Reading side-chain swaps in a minibinder for type III pantothenate kinase

The starting design is an 86-residue minibinder that rests mainly its third and fourth helices against its target, a type III pantothenate kinase from Bacteroidota. All structures and binding effects here are computed predictions, not laboratory measurements.

Target sequence: MNPILFDLGNTTAKVLDTSTHEIFRFSNDDFEGFLQKHRDRQFFGYATGSTALSLGQNPSVRLLKANDTWPLTSNYKSMATLGMDRWALCNAYFLDGHQSFLLVTMGTCITYNVVREGVFLGGAISPGWEMRYEAMNKMTAALPRVQFSETSGLLGSDTEGSLHAGVDIALLKEMEGMITDYTSTFKLNQVLICGGHSERLPKPLKNYIFAPVNYELHAIRRLYDYYAENGTL

Starting design: SIFKIEVINDENVEEAEEMLEEVLSPEKLKELFKKFSKLEVMMDIQYFVFKLSSYFNLKGNEEKFEKYQKLYEAVMEVVELLEKLQ

On helix 3, the binder's F50 nestles among target Y93, L192, I209, A211, P212 and Y215, a largely hydrophobic patch. Helix 4 follows the target loop from I209 to V213, and the binder's tail reaches target I23. Below, residues belong to the binder unless marked as the target's.

Problem: Does Q86N improve or worsen binding to the target?

Solution: It worsens predicted binding. The terminal glutamine lies against target E22 and I23 and hydrogen-bonds to the latter's backbone. Asparagine makes no lasting contact, probably because its amide sits on a side chain one carbon shorter. Q86 stays.

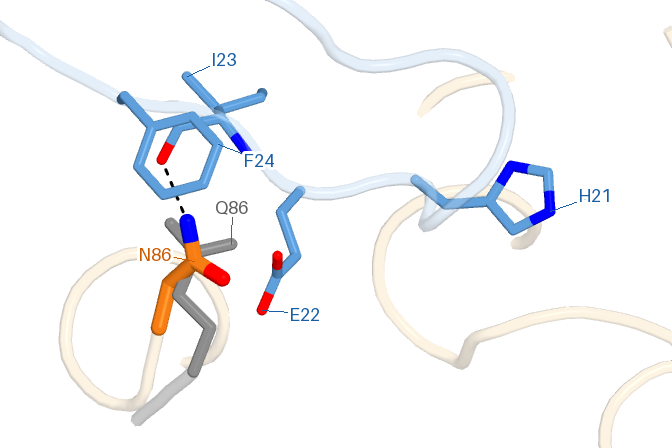
Q86N near target E22 and I23, with the old side chain gray, the new one orange and target residues blue. These views use one predicted model apiece and draw its polar contacts as dashes; only those that persist from model to model count as bonds in the text.

Problem: Is binding enhanced in the candidate with E40L and K51N?

Solution: No, it is predicted to diminish. On helix 3, leucine still touches target H21 but cannot form glutamate's hydrogen bond to it, while N51 only grazes target D96, where lysine rested. S54 also loses its hold on target Y93. Either swap could be responsible, and neither is kept.

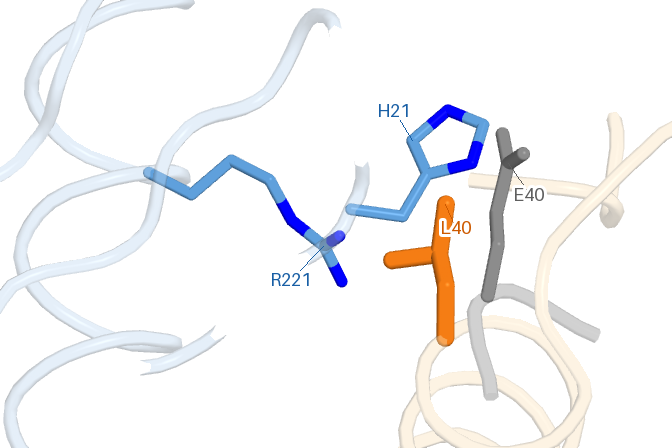
E40L beside target H21 and R221.

Problem: Do D44S and E62D make the binder less effective?

Solution: No, it is modelled as about equally effective. Serine gives up helix 3's salt bridge to target R221, and the shorter aspartate gives up helix 4's to target K206. These charge pairs seem to contribute little here. The starting design stands.

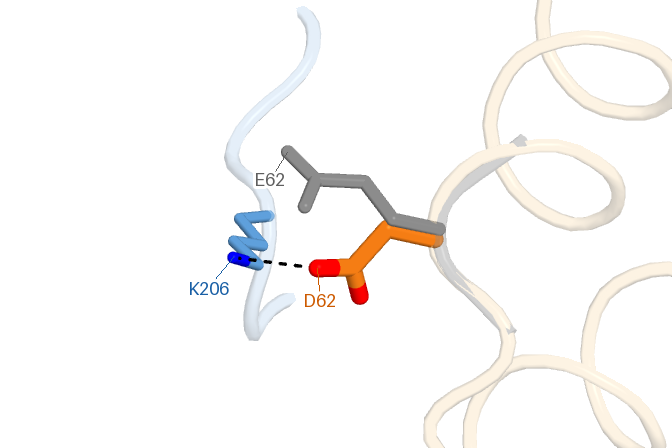
E62D beside target K206.

Problem: Do Q46I and F65N weaken or strengthen binding?

Solution: They weaken it in the prediction and are dropped. Isoleucine preserves glutamine's contact with target P212, but the small, polar N65 scarcely reaches target I209, which phenylalanine covered. N57 also loses its hydrogen bond to target Q190. Lost hydrophobic packing is a plausible cause, though neither swap is tested alone.

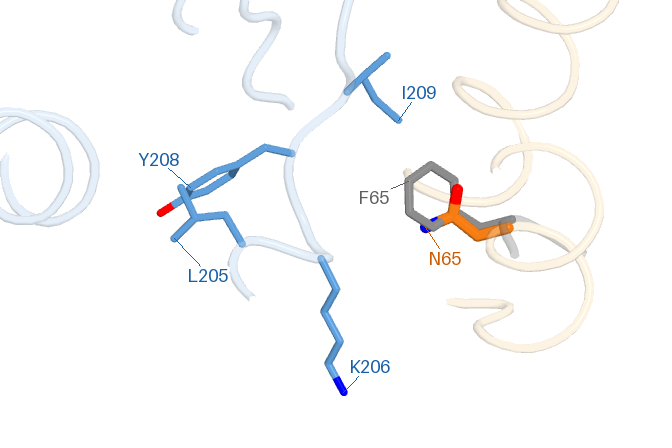
F65N near target K206 and I209.

Problem: What is E40R likely to do to binding?

Solution: It is expected to enhance it. Arginine leans on target H21 without glutamate's hydrogen bond, and the salt bridge from E62 to target K206 disappears. The swap reverses a charge, but the contacts do not explain the gain. This candidate becomes the best design so far.

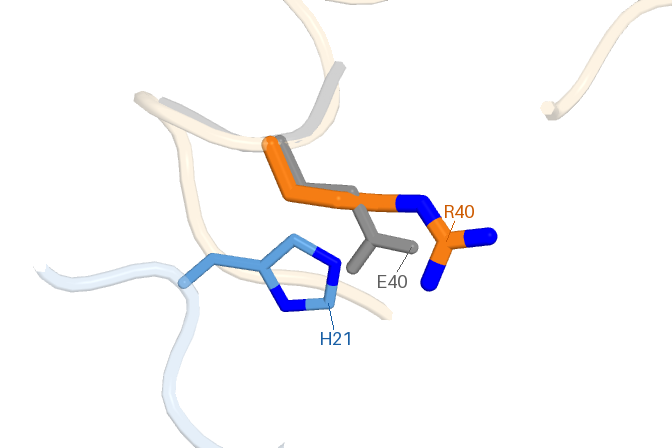
E40R beside target H21.

Problem: True or false: compared with the best design so far, S37P with L39M changes binding very little.

Solution: False; predicted binding improves, and both swaps are carried forward. Position 39 shifts its packing from target I23 to target H21. In the loop before helix 3, proline only brushes target T20 and H21, as serine did. Proline may stiffen the loop while flexible methionine fits against the histidine ring, but their shares cannot be separated.

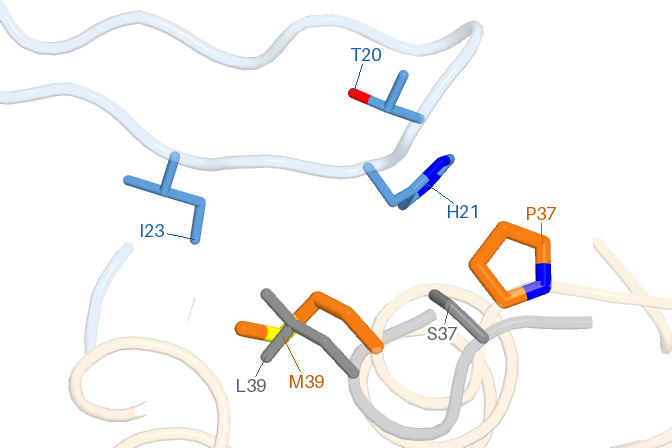
S37P and L39M with target T20, H21 and I23.

Problem: Can you tell whether F50R with F65V improves or worsens binding?

Solution: The pair greatly worsens predicted binding and is rejected. The binder can no longer be placed reliably, so its new contacts are unknown. Arginine would presumably bring a charge into the hydrophobic patch that F50 fills, while valine would offer target I209 less surface than F65 does.

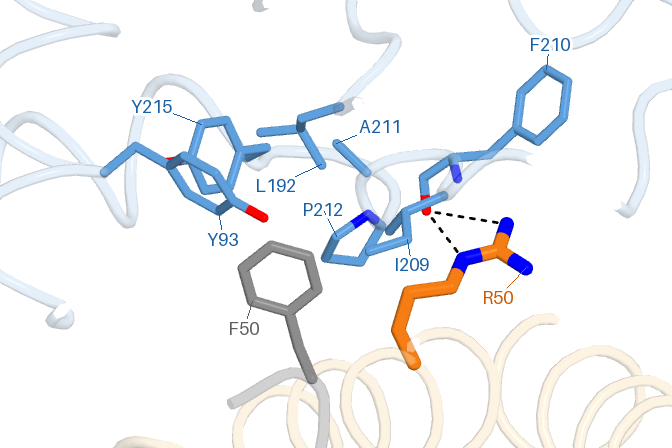
F50R with target Y93, L192, I209, A211, P212 and Y215.

Problem: Is binding enhanced by E62M with E83W?

Solution: No, computed binding is essentially unaltered. Position 62 only skims target N207 either way. Near the end of helix 4, tryptophan keeps glutamate's packing against target I23 and trades a salt bridge with target R25 for a hydrogen bond to the backbone of target I23. The exchange may roughly balance, and neither swap is kept.

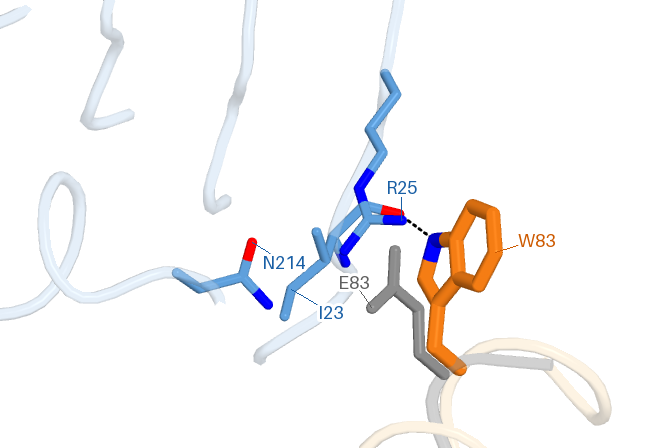
E83W with target I23, R25 and N214.

Problem: Does E62Q render the binder less effective?

Solution: No, it is predicted to bind about as well. Glutamate's faint contact with target N207 fades with neutral glutamine, suggesting that this peripheral position has little need of a charge. E62 stays.

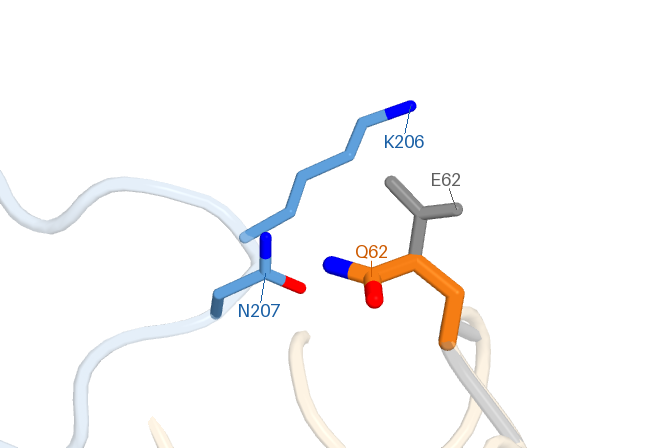
E62Q near target K206 and N207.

Problem: Do Y72L and M76N weaken or strengthen binding?

Solution: They strengthen modelled binding, and both join the best design so far. On helix 4, leucine gives up tyrosine's hydrogen bond to the backbone of target F210 and rests on target P212. Asparagine keeps methionine's contact with target V213 and adds a hydrogen bond to its backbone. Q46 and Q69 also gain bonds to the backbone of target V213 and F210, respectively. Loops often leave backbone groups available for pairing, and together these swaps may let amide side chains reach them.

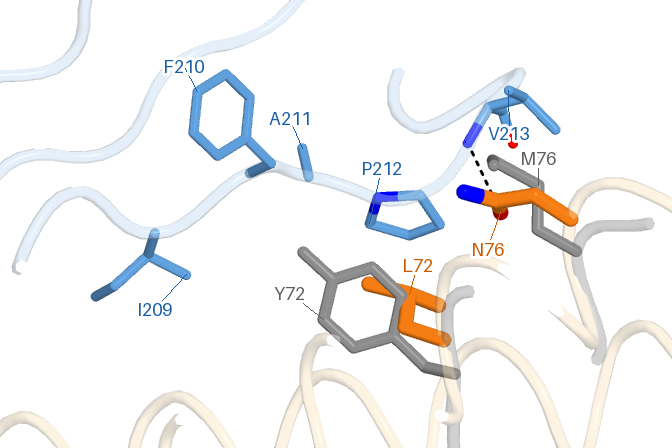
Y72L and M76N along target F210, P212 and V213.

Problem: What is M43E likely to do to binding?

Solution: Very little, by the prediction. Methionine on helix 3 lies against target L16, I23 and H218, whereas glutamate hydrogen-bonds to target H21. The polar contact may offset the lost packing. M43 stays.

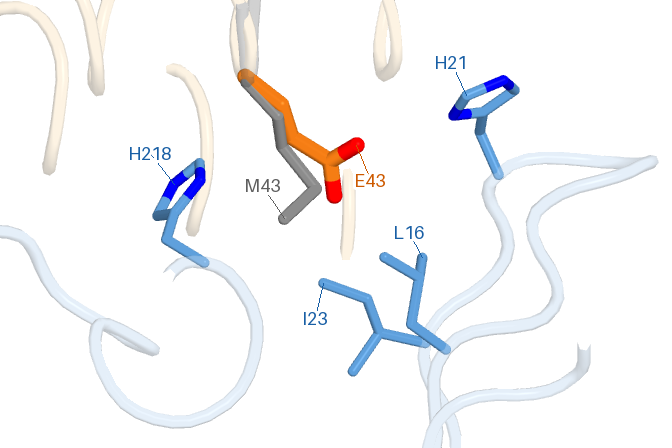
M43E among target L16, H21, I23 and H218.

Problem: True or false: M43E combined with N76F changes binding very little.

Solution: False; predicted binding deteriorates, so both are dropped. E43 leaves target L16 and I23 and hydrogen-bonds to target N214 and H218. Phenylalanine touches target V213 but loses asparagine's bond to its backbone. The links from D44 to target R221 and from Q46 to target H218 also go. Since M43E alone is neutral, suspicion falls on N76F, at least in this pairing, perhaps because a bulky ring displaces a small polar group.

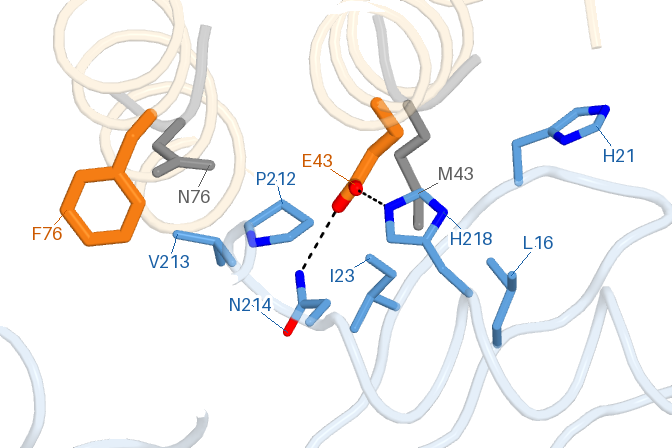
M43E and N76F with target I23, V213, N214 and H218.

Problem: Does S53V with A74K improve or worsen binding?

Solution: Neither; the prediction looks neutral. Valine on helix 3 settles against target I209, which serine hardly reached, while position 74 on helix 4 has no stable contact before or after. The extra packing brings no evident benefit, and the candidate is set aside.

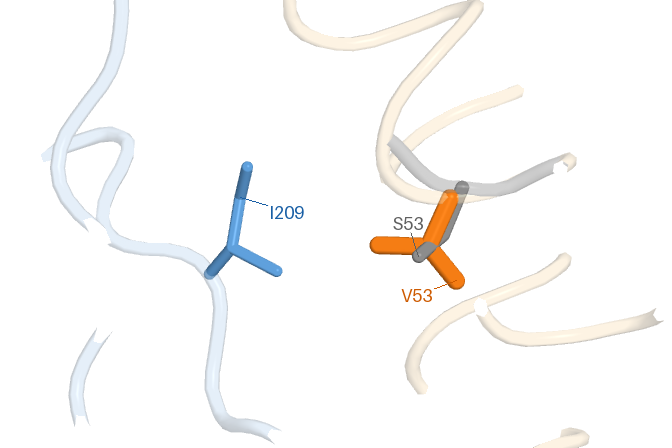
S53V beside target I209.

Problem: Is binding enhanced by Q46E with N57H?

Solution: No, it is expected to stay much the same. E46 retains the contacts with target P212 and H218 but loses the bond to the backbone of target V213. Histidine reproduces asparagine's hydrogen bonds to target Q190 and the backbone of target N207, so it seems a fair substitute. Neither swap is adopted.

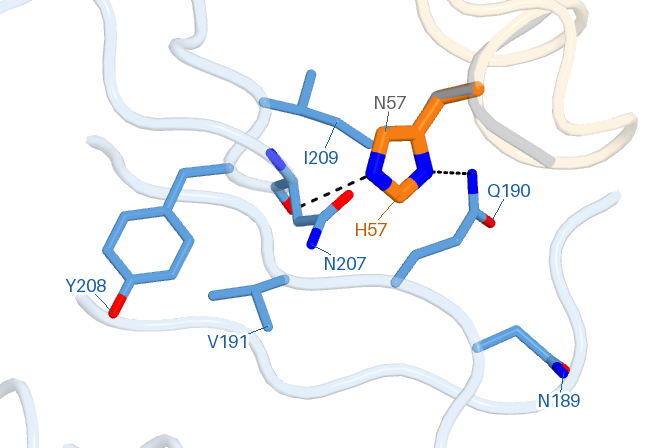
N57H with target Q190, N207 and I209.

Problem: Do K51L and L58Q render the binder less effective?

Solution: No, computed binding is about equal. Leucine rests on target D96 as lysine did, hinting that packing matters more than charge at position 51. Q58 exchanges leucine's packing against target N189 and Q190 for contact and a hydrogen bond with target H98. S54's hydrogen bond also moves there from target Y93. The best design so far is unchanged.

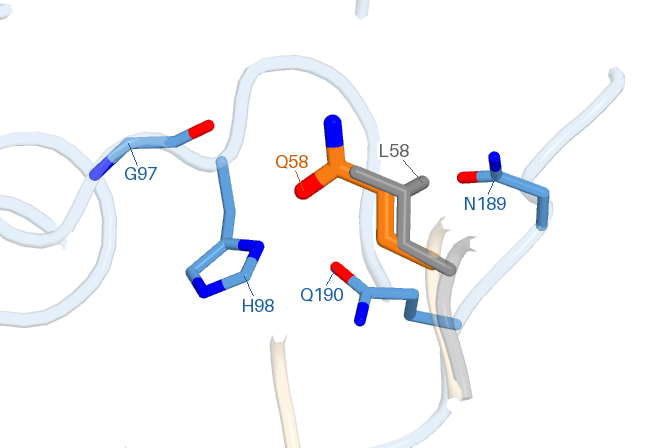
L58Q with target H98, N189 and Q190.

Problem: Do L58K and N76D weaken or strengthen binding?

Solution: Neither; predicted binding is steady, and the swaps are not kept. Lysine leaves target N189, lies against target H98 and Q190, and hydrogen-bonds to the backbone of target G97. Aspartate preserves asparagine's bond to the backbone of target V213, consistent with a small polar residue suiting position 76.

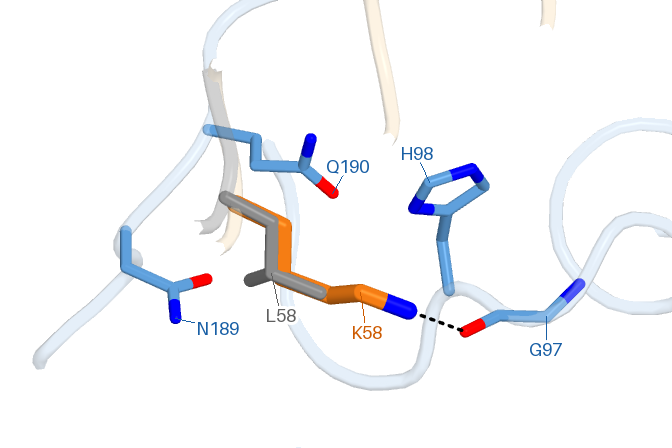
L58K with target G97, H98 and Q190.

The best design overall carries S37P, L39M, E40R, Y72L and M76N. It is predicted to bind far better than the start, with a confidently modelled interface.

Final design: SIFKIEVINDENVEEAEEMLEEVLSPEKLKELFKKFPKMRVMMDIQYFVFKLSSYFNLKGNEEKFEKYQKLLEAVNEVVELLEKLQ

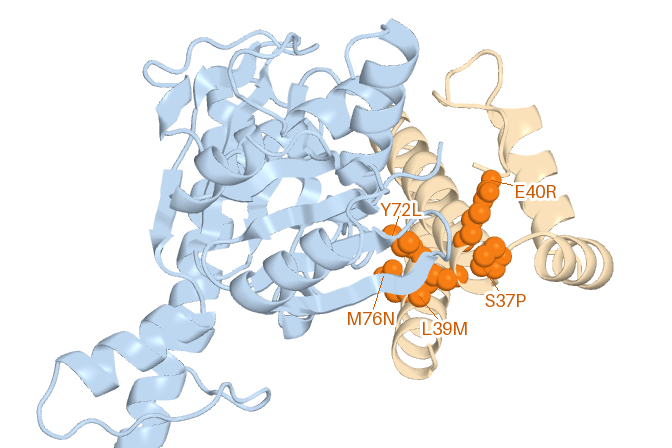
The whole final complex, with the target pale blue, the binder pale orange and side chains that differ from the start as orange spheres.

For this target, the predictions favor a hydrophobic center bordered by hydrogen bonds. F50 fills the patch around target Y93 and Y215, and F65 covers target I209, although the evidence for both comes from paired swaps. Along the target loop, they favor leucine at 72 together with a small polar side chain at 76, while Q46, N57 and Q69 also bond to the backbone. Near target H21 they favor arginine at 40 and the pairing of P37 with M39, and at 86 a glutamine long enough to reach target I23.

Positions 43, 58, 62 and 83 appear more forgiving. The predictions argue against shortening residue 86 and, on paired evidence, against a charge at 50, small residues at 65, an aromatic ring at 76, and L40 combined with N51.